Engineer: The target is an AMP-binding protein from Paracoccus: MQARVGALAHALTQDYGITEGDRVLVQSANCLQMLETMFACWRIGAVWVPANFRLSPDDLAYLAQSSGAKAIFCGAQFPDHAAACAVHIPAIIPIGVSPLGPDHDALIARNMGRMPPEAAMARDDPA

The starting nanobody, numbered sequentially, is: DVQLVESGGGLVQPGGSLRLSCAASESTFSEYLMAWYRQGPGEQRELVAVIFPAGRTNYADSVKGRFTISRDNAKNMVYLLMSNLRPEDTAVYYCNRHTNAPWGQGTQVTVSS

Predicted structure:
């Protein structure tokens, strides 16, 4: 888990430009992958914002617009939600294999062994 | 690295049409969501339209029904067909795949009345 969290945090900073204080929405029913997103946000000082997965696509898009979030993790089983948010948050990261683009696991694999810059003061990343 | 070259901008009268093109140099182009953005004078860059790898689209409310985004994955091209243009559509238009990819120079669209 810690290596995966480091890889995901690196991807958020380097691939998506997420910095300290930026909000990241997470809309998913999956517990494990949601925890990885939470820890990755904490590592880099980003604000982890879970959304009720029962929101309609239009309600989630309104939240995406009003929150000013810079990225969203969206479960692959919710393609309509991802599409509705895309005009407000172009940084859409599927959780699970998706035709929408590289998913959560693909980003981790791409960045395995990498660590984000020392941005968050919450703790040093253990080796 | 990815290079994005926008073209097709110009001066057009209100109610007119333009078709913008975006050429990408990256062989993995077909795997990414592509988007058109615009930046008007003194404004922040705003998203206009998106197209997913499989062709699903969405649009900002200000352009729904007037603009059409499309892509040709074999040619690594994205297009924006703009119809019924208005003075408020005047902007530099950019394409991009994700928030942190390098921006191209953009293409100027001026709608003059």

Analyst: Every structure and binding outcome here comes from computation rather than experiment.

Engineer: How would the binder fare with tyrosine 32 to tryptophan and phenylalanine 52 to isoleucine?

Analyst: Likely far worse than the start. Binder Tyr32 rests on target Pro102 and hydrogen-bonds to Arg110, while binder Phe52 covers the target's nonpolar Ala83, Ala86 and Leu100. The variant has no reliable pose, so either edit could be responsible.

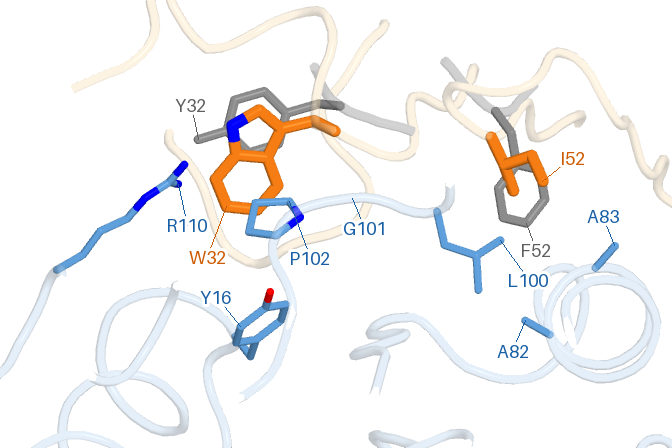
Tyrosine 32 to tryptophan and phenylalanine 52 to isoleucine (old gray, new orange), near target Leu100 and Arg110 (blue). In every panel, a dashed line is a polar contact in that particular model; the description keeps to bonds found in a majority of the models.

Engineer: Do leucine 33 to isoleucine and arginine 56 to isoleucine disrupt association?

Analyst: Yes, predicted association weakens. Binder Leu33 only grazes the target, but Arg56 forms a salt bridge with target Asp80. The new pose is uncertain, though isoleucine cannot supply that charge.

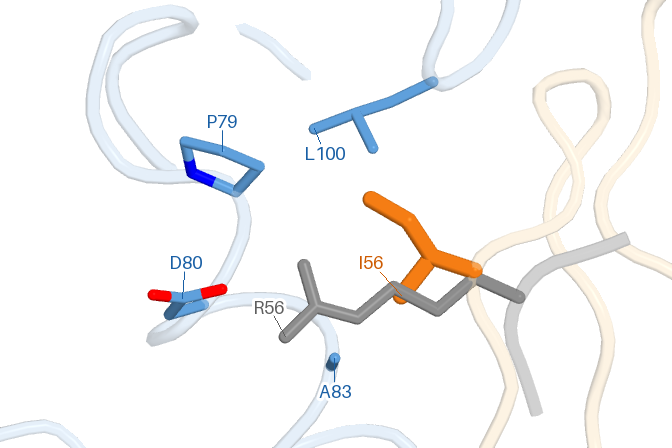
Arginine 56 to isoleucine, near target Asp80 and Ala83.

Engineer: Would proline 53 to glutamine, threonine 99 to serine and asparagine 100 to proline gain or lose affinity?

Analyst: Likely lose a great deal. Binder Pro53 touches target Leu100, Thr99 makes little contact, and binder Asn100 hydrogen-bonds to target Gln14's backbone. Without a dependable new pose, the cause is unclear.

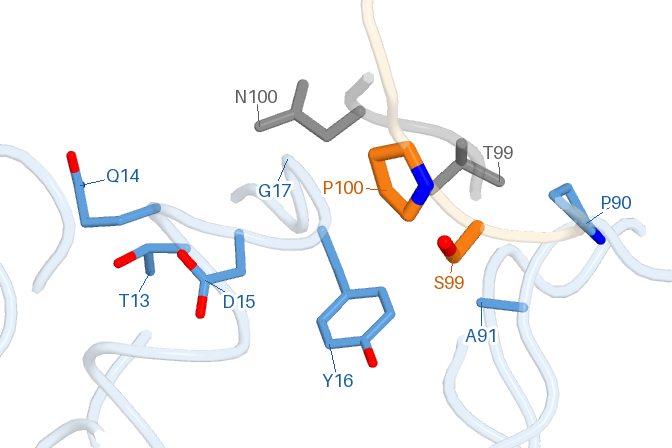
Threonine 99 to serine and asparagine 100 to proline, near target Asp15 and Tyr16.

Engineer: What is your verdict on phenylalanine 52 to tyrosine with asparagine 100 to tyrosine?

Analyst: Unfavourable; predicted binding falls sharply. A hydroxyl may suit binder Phe52's nonpolar patch poorly, or a ring replacing Asn100 may crowd target Asp15 and Tyr16. No trustworthy pose settles it.

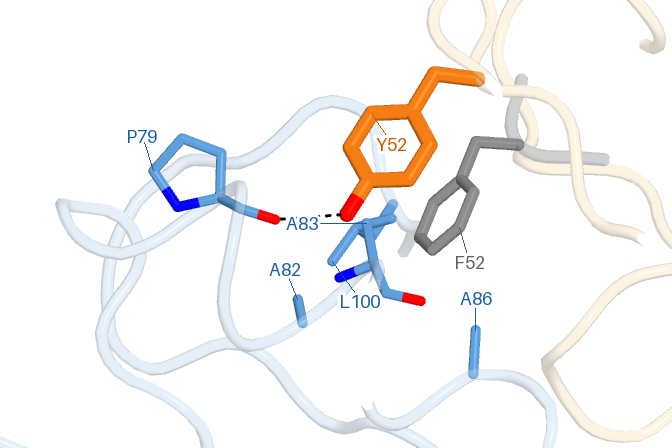
Phenylalanine 52 to tyrosine, near target Ala83, Ala86 and Leu100.

Engineer: How would leucine 33 to isoleucine with threonine 99 to serine fare?

Analyst: Likely far better, and this becomes the working design. Binder Ile33 packs against target Pro90 and Ile92, where leucine only brushed Pro90; Ser99 makes no lasting contact. Nearby, binder Tyr32 gains a hydrogen bond to target Asp15. Isoleucine's branching may fit this hydrophobic spot better, though neither edit is isolated.

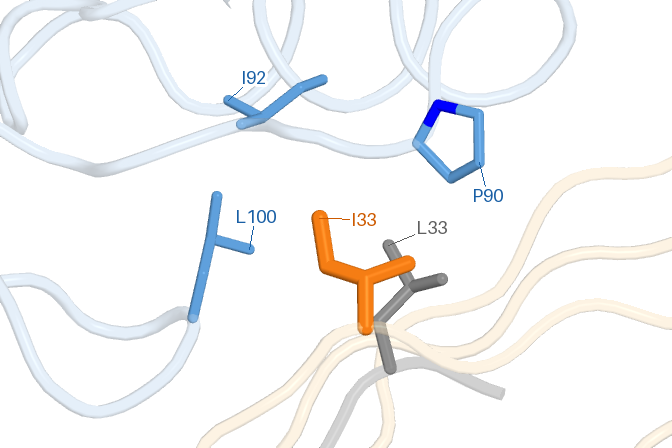
Leucine 33 to isoleucine, near target Pro90 and Ile92.

Engineer: Do proline 53 to glutamine and alanine 54 to glutamine disrupt association?

Analyst: Yes, severely, by prediction. Binder Pro53 lies against target Gly101 and Pro102, and binder Ala54 shares a backbone hydrogen bond with target Leu100. The variant cannot be placed confidently, but two polar side chains may suit this loop poorly.

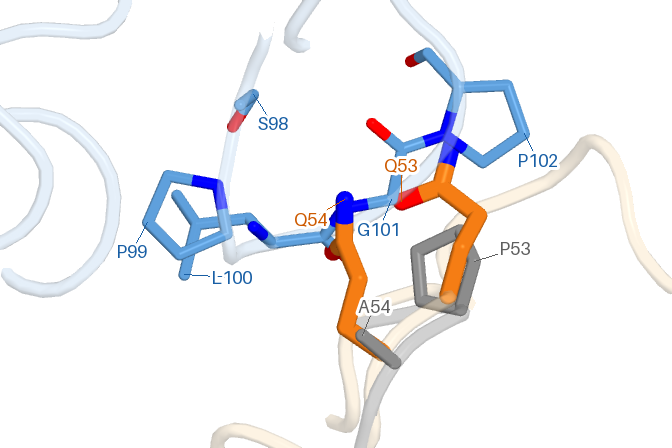
Proline 53 and alanine 54 to glutamine, overlaid on the earlier pose near target Leu100.

Engineer: Assess tyrosine 32 to tryptophan, arginine 56 to tyrosine and asparagine 58 to aspartate.

Analyst: Likely a large affinity loss. The original residues make polar contacts with target Asp15 and Arg110, Asp80, and Ala83's backbone, respectively. The new contacts are unknown, but losing positive charge and adding negative charge near Asp80 could hurt.

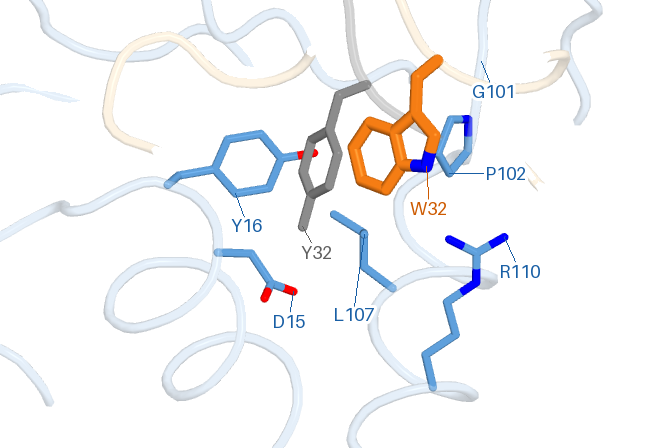
Tyrosine 32 to tryptophan, near target Asp15 and Arg110.

Engineer: Your verdict on proline 53 to glutamine, alanine 54 to leucine and serine 99 to valine?

Analyst: Favourable; predicted binding rises, and all three carry forward. Binder Gln53 adds a backbone hydrogen bond to target Leu100. Binder Leu54 keeps its own and spreads across target Pro99, Leu100 and Gly101, while binder Val99 has no steady contact. Some CDR1 contacts disappear. Since Gln53 also appears in losing variants, leucine's larger nonpolar surface plausibly helps.

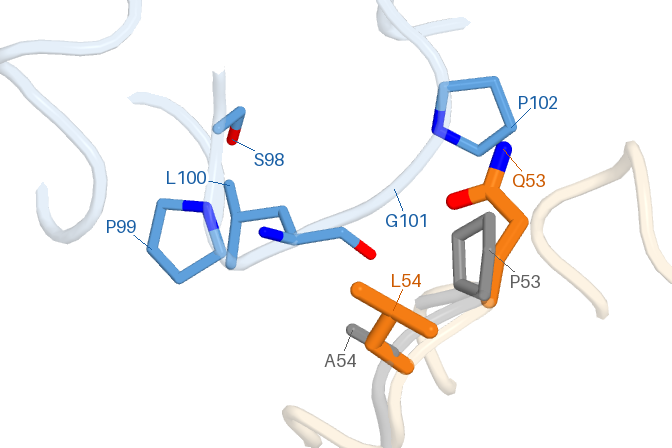
Proline 53 to glutamine and alanine 54 to leucine, near target Pro99 through Pro102.

Engineer: How would alanine 35 to glycine, leucine 54 to threonine and tyrosine 59 to leucine fare?

Analyst: Likely far worse than the working design. Binder Ala35 and Tyr59 hardly reach the target. With the pose unresolved, I can only infer that threonine covers less of the target loop, or that the other edits unsettle the nanobody.

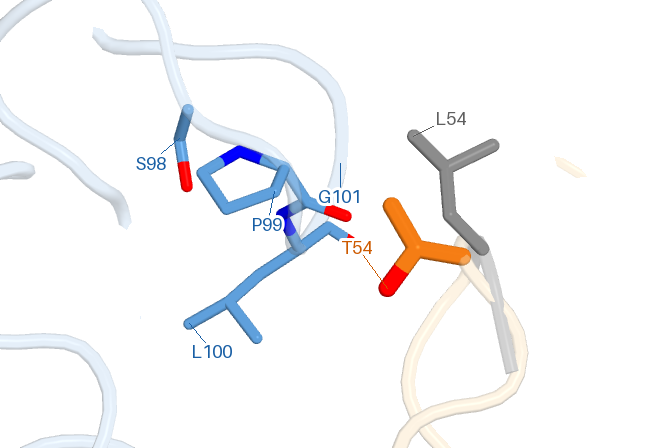
Leucine 54 to threonine, overlaid on the earlier pose near target Pro99 and Leu100.

Engineer: Do arginine 56 to tyrosine and tyrosine 59 to tryptophan disrupt association?

Analyst: Yes, modelled association drops steeply. Binder Tyr56 touches target Pro79, Ala83 and Leu100, but offers Asp80 a hydrogen bond instead of a salt bridge. Binder position 59 stays peripheral. Added packing apparently cannot replace the charge pair.

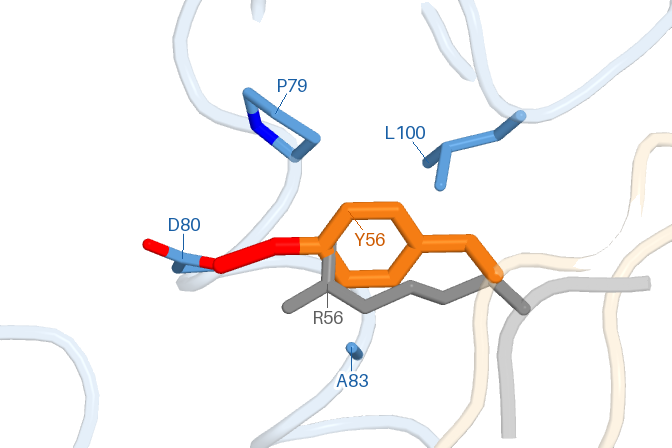
Arginine 56 to tyrosine, near target Pro79 and Asp80.

Engineer: Would phenylalanine 52 to methionine with tyrosine 59 to methionine gain or lose affinity?

Analyst: Likely lose heavily. Binder Tyr59 is marginal, but Phe52 now contacts target Ala82, Ala83, Ala86, Ile92 and Leu100. Flexible methionine may fill that patch less well than a flat ring, though no reliable pose emerges.

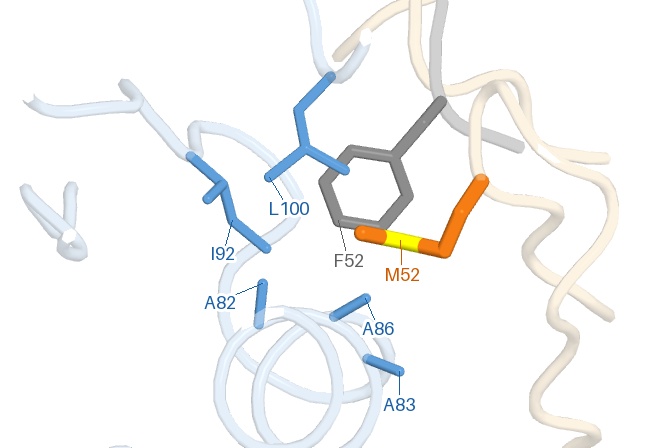
Phenylalanine 52 to methionine, near target Ala86, Ile92 and Leu100.

Engineer: Your verdict on isoleucine 33 to proline with leucine 54 to glycine?

Analyst: Unfavourable; expected binding is much lower. The variant's placement is uncertain. Proline could distort the binder backbone facing target Pro90 and Ile92, and glycine removes the side chain covering target Pro99 and Leu100.

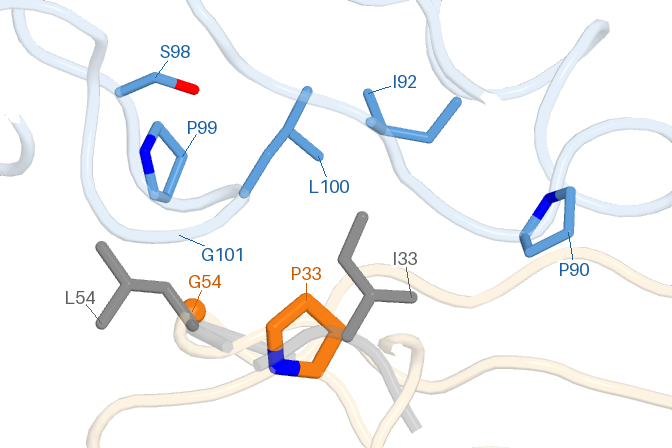
Isoleucine 33 to proline and leucine 54 to glycine, near target Ile92 and Leu100.

Engineer: How would tyrosine 32 to methionine with arginine 56 to phenylalanine fare?

Analyst: Likely far worse. The binder gives up the ring against target Asp15 and the charge paired with target Asp80. No convincing pose results, but the loss matches the earlier Arg56 replacements.

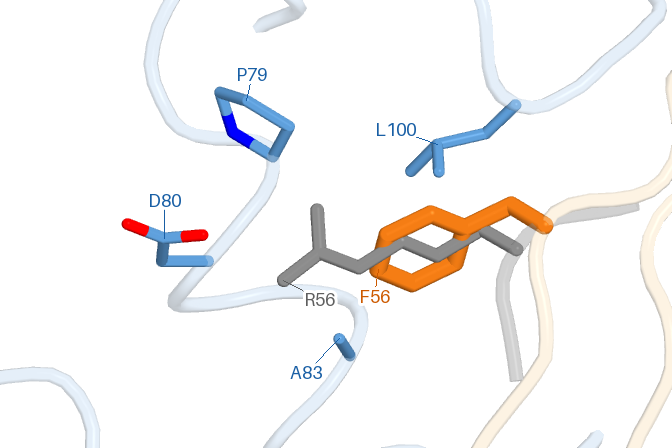
Arginine 56 to phenylalanine, near target Asp80 and Leu100.

Engineer: Do asparagine 58 to alanine and asparagine 100 to proline disrupt association?

Analyst: No, predicted association improves, and both join the working design. Each trades a hydrogen bond to the target backbone for packing: binder Ala58 against target Ala83, binder Pro100 against target Tyr16. Binder His98 gains a hydrogen bond to target Tyr16 and contacts with Pro90 and Ala91. Proline may hold CDR3 in a helpful shape.

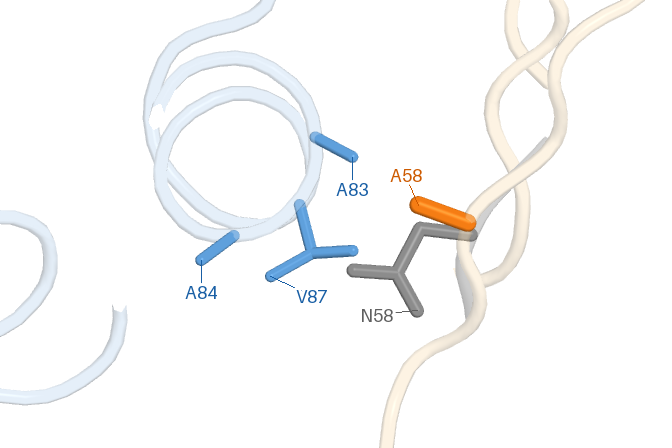
Asparagine 58 to alanine, near target Ala83 and Val87.

Engineer: Assess glutamate 31 to aspartate with alanine 58 to asparagine.

Analyst: Predicted affinity roughly holds, so the working design stays. Either acid at binder position 31 pairs with target Arg110, and binder Asn58 regains its hydrogen bond to target Ala83. This hints that Pro100 matters more than Ala58 in the previous gain.

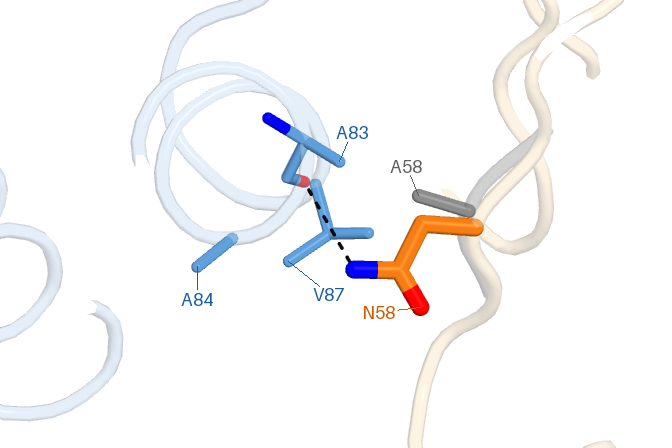
Alanine 58 to asparagine, near target Ala83 and Val87.

Engineer: Your verdict on leucine 54 to isoleucine, arginine 56 to histidine and tyrosine 59 to arginine?

Analyst: Unfavourable; computed binding drops greatly, with no dependable pose. Shorter, mostly neutral histidine probably loses the bridge to target Asp80, and isoleucine may fit target Pro99 and Leu100 differently. Binder Tyr59 has little contact to lose.

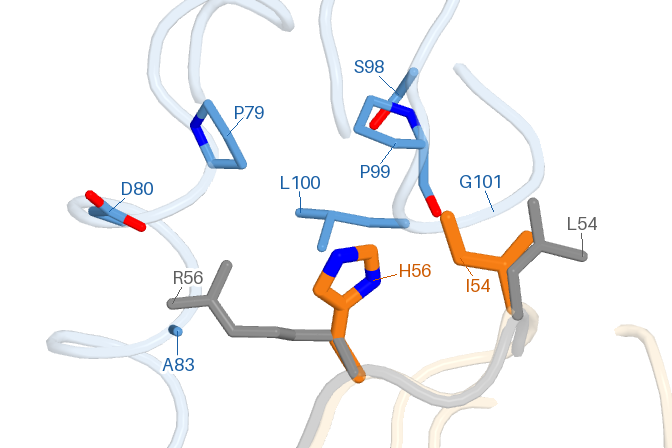
Leucine 54 to isoleucine and arginine 56 to histidine, overlaid on the earlier pose near target Asp80 and Leu100.

Engineer: How would isoleucine 33 to leucine with leucine 54 to glycine fare?

Analyst: Likely far worse. The new geometry is unresolved, but leucine may lose isoleucine's contact with target Ile92, and glycine has no side chain to lay across target Pro99 and Leu100.

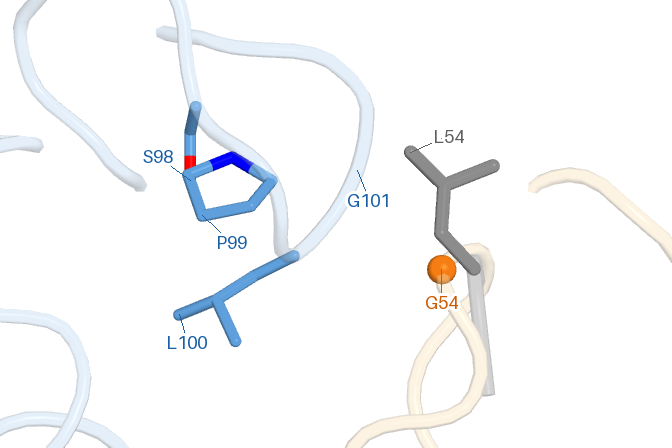
Leucine 54 to glycine, overlaid on the earlier pose near target Pro99 and Leu100.

Engineer: Which design is best overall?

Analyst: The one carrying Ile33, Gln53, Leu54, Ala58, Val99 and Pro100, with a confident modelled interface and far better predicted binding than the start: DVQLVESGGGLVQPGGSLRLSCAASESTFSEYIMAWYRQGPGEQRELVAVIFQLGRTAYADSVKGRFTISRDNAKNMVYLLMSNLRPEDTAVYYCNRHVPAPWGQGTQVTVSS

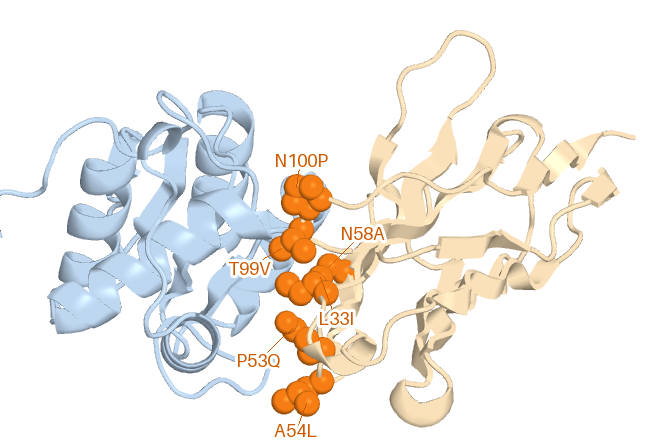
The final complex, target pale blue and binder pale orange, with changed side chains as orange spheres.

Engineer: What does this target want from a binder?

Analyst: The predictions favour a hydrophobic centre: binder Phe52 against target Ala83, Ala86 and Leu100, binder Ile33 on target Ile92, and binder Leu54 over target Pro99 through Gly101. Backbone hydrogen bonds from binder positions 53 and 54 secure that loop.

Around it, they favour binder Arg56 opposite target Asp80, an acid at binder position 31 opposite target Arg110, and binder His98, Val99 and Pro100 around target Tyr16. Binder position 58 appears to accept alanine or asparagine.

They disfavour replacing binder Arg56, Phe52 or Tyr32, or putting glycine, isoleucine or a polar side chain at position 54. Every variant combines edits, so these single-position preferences remain inferences.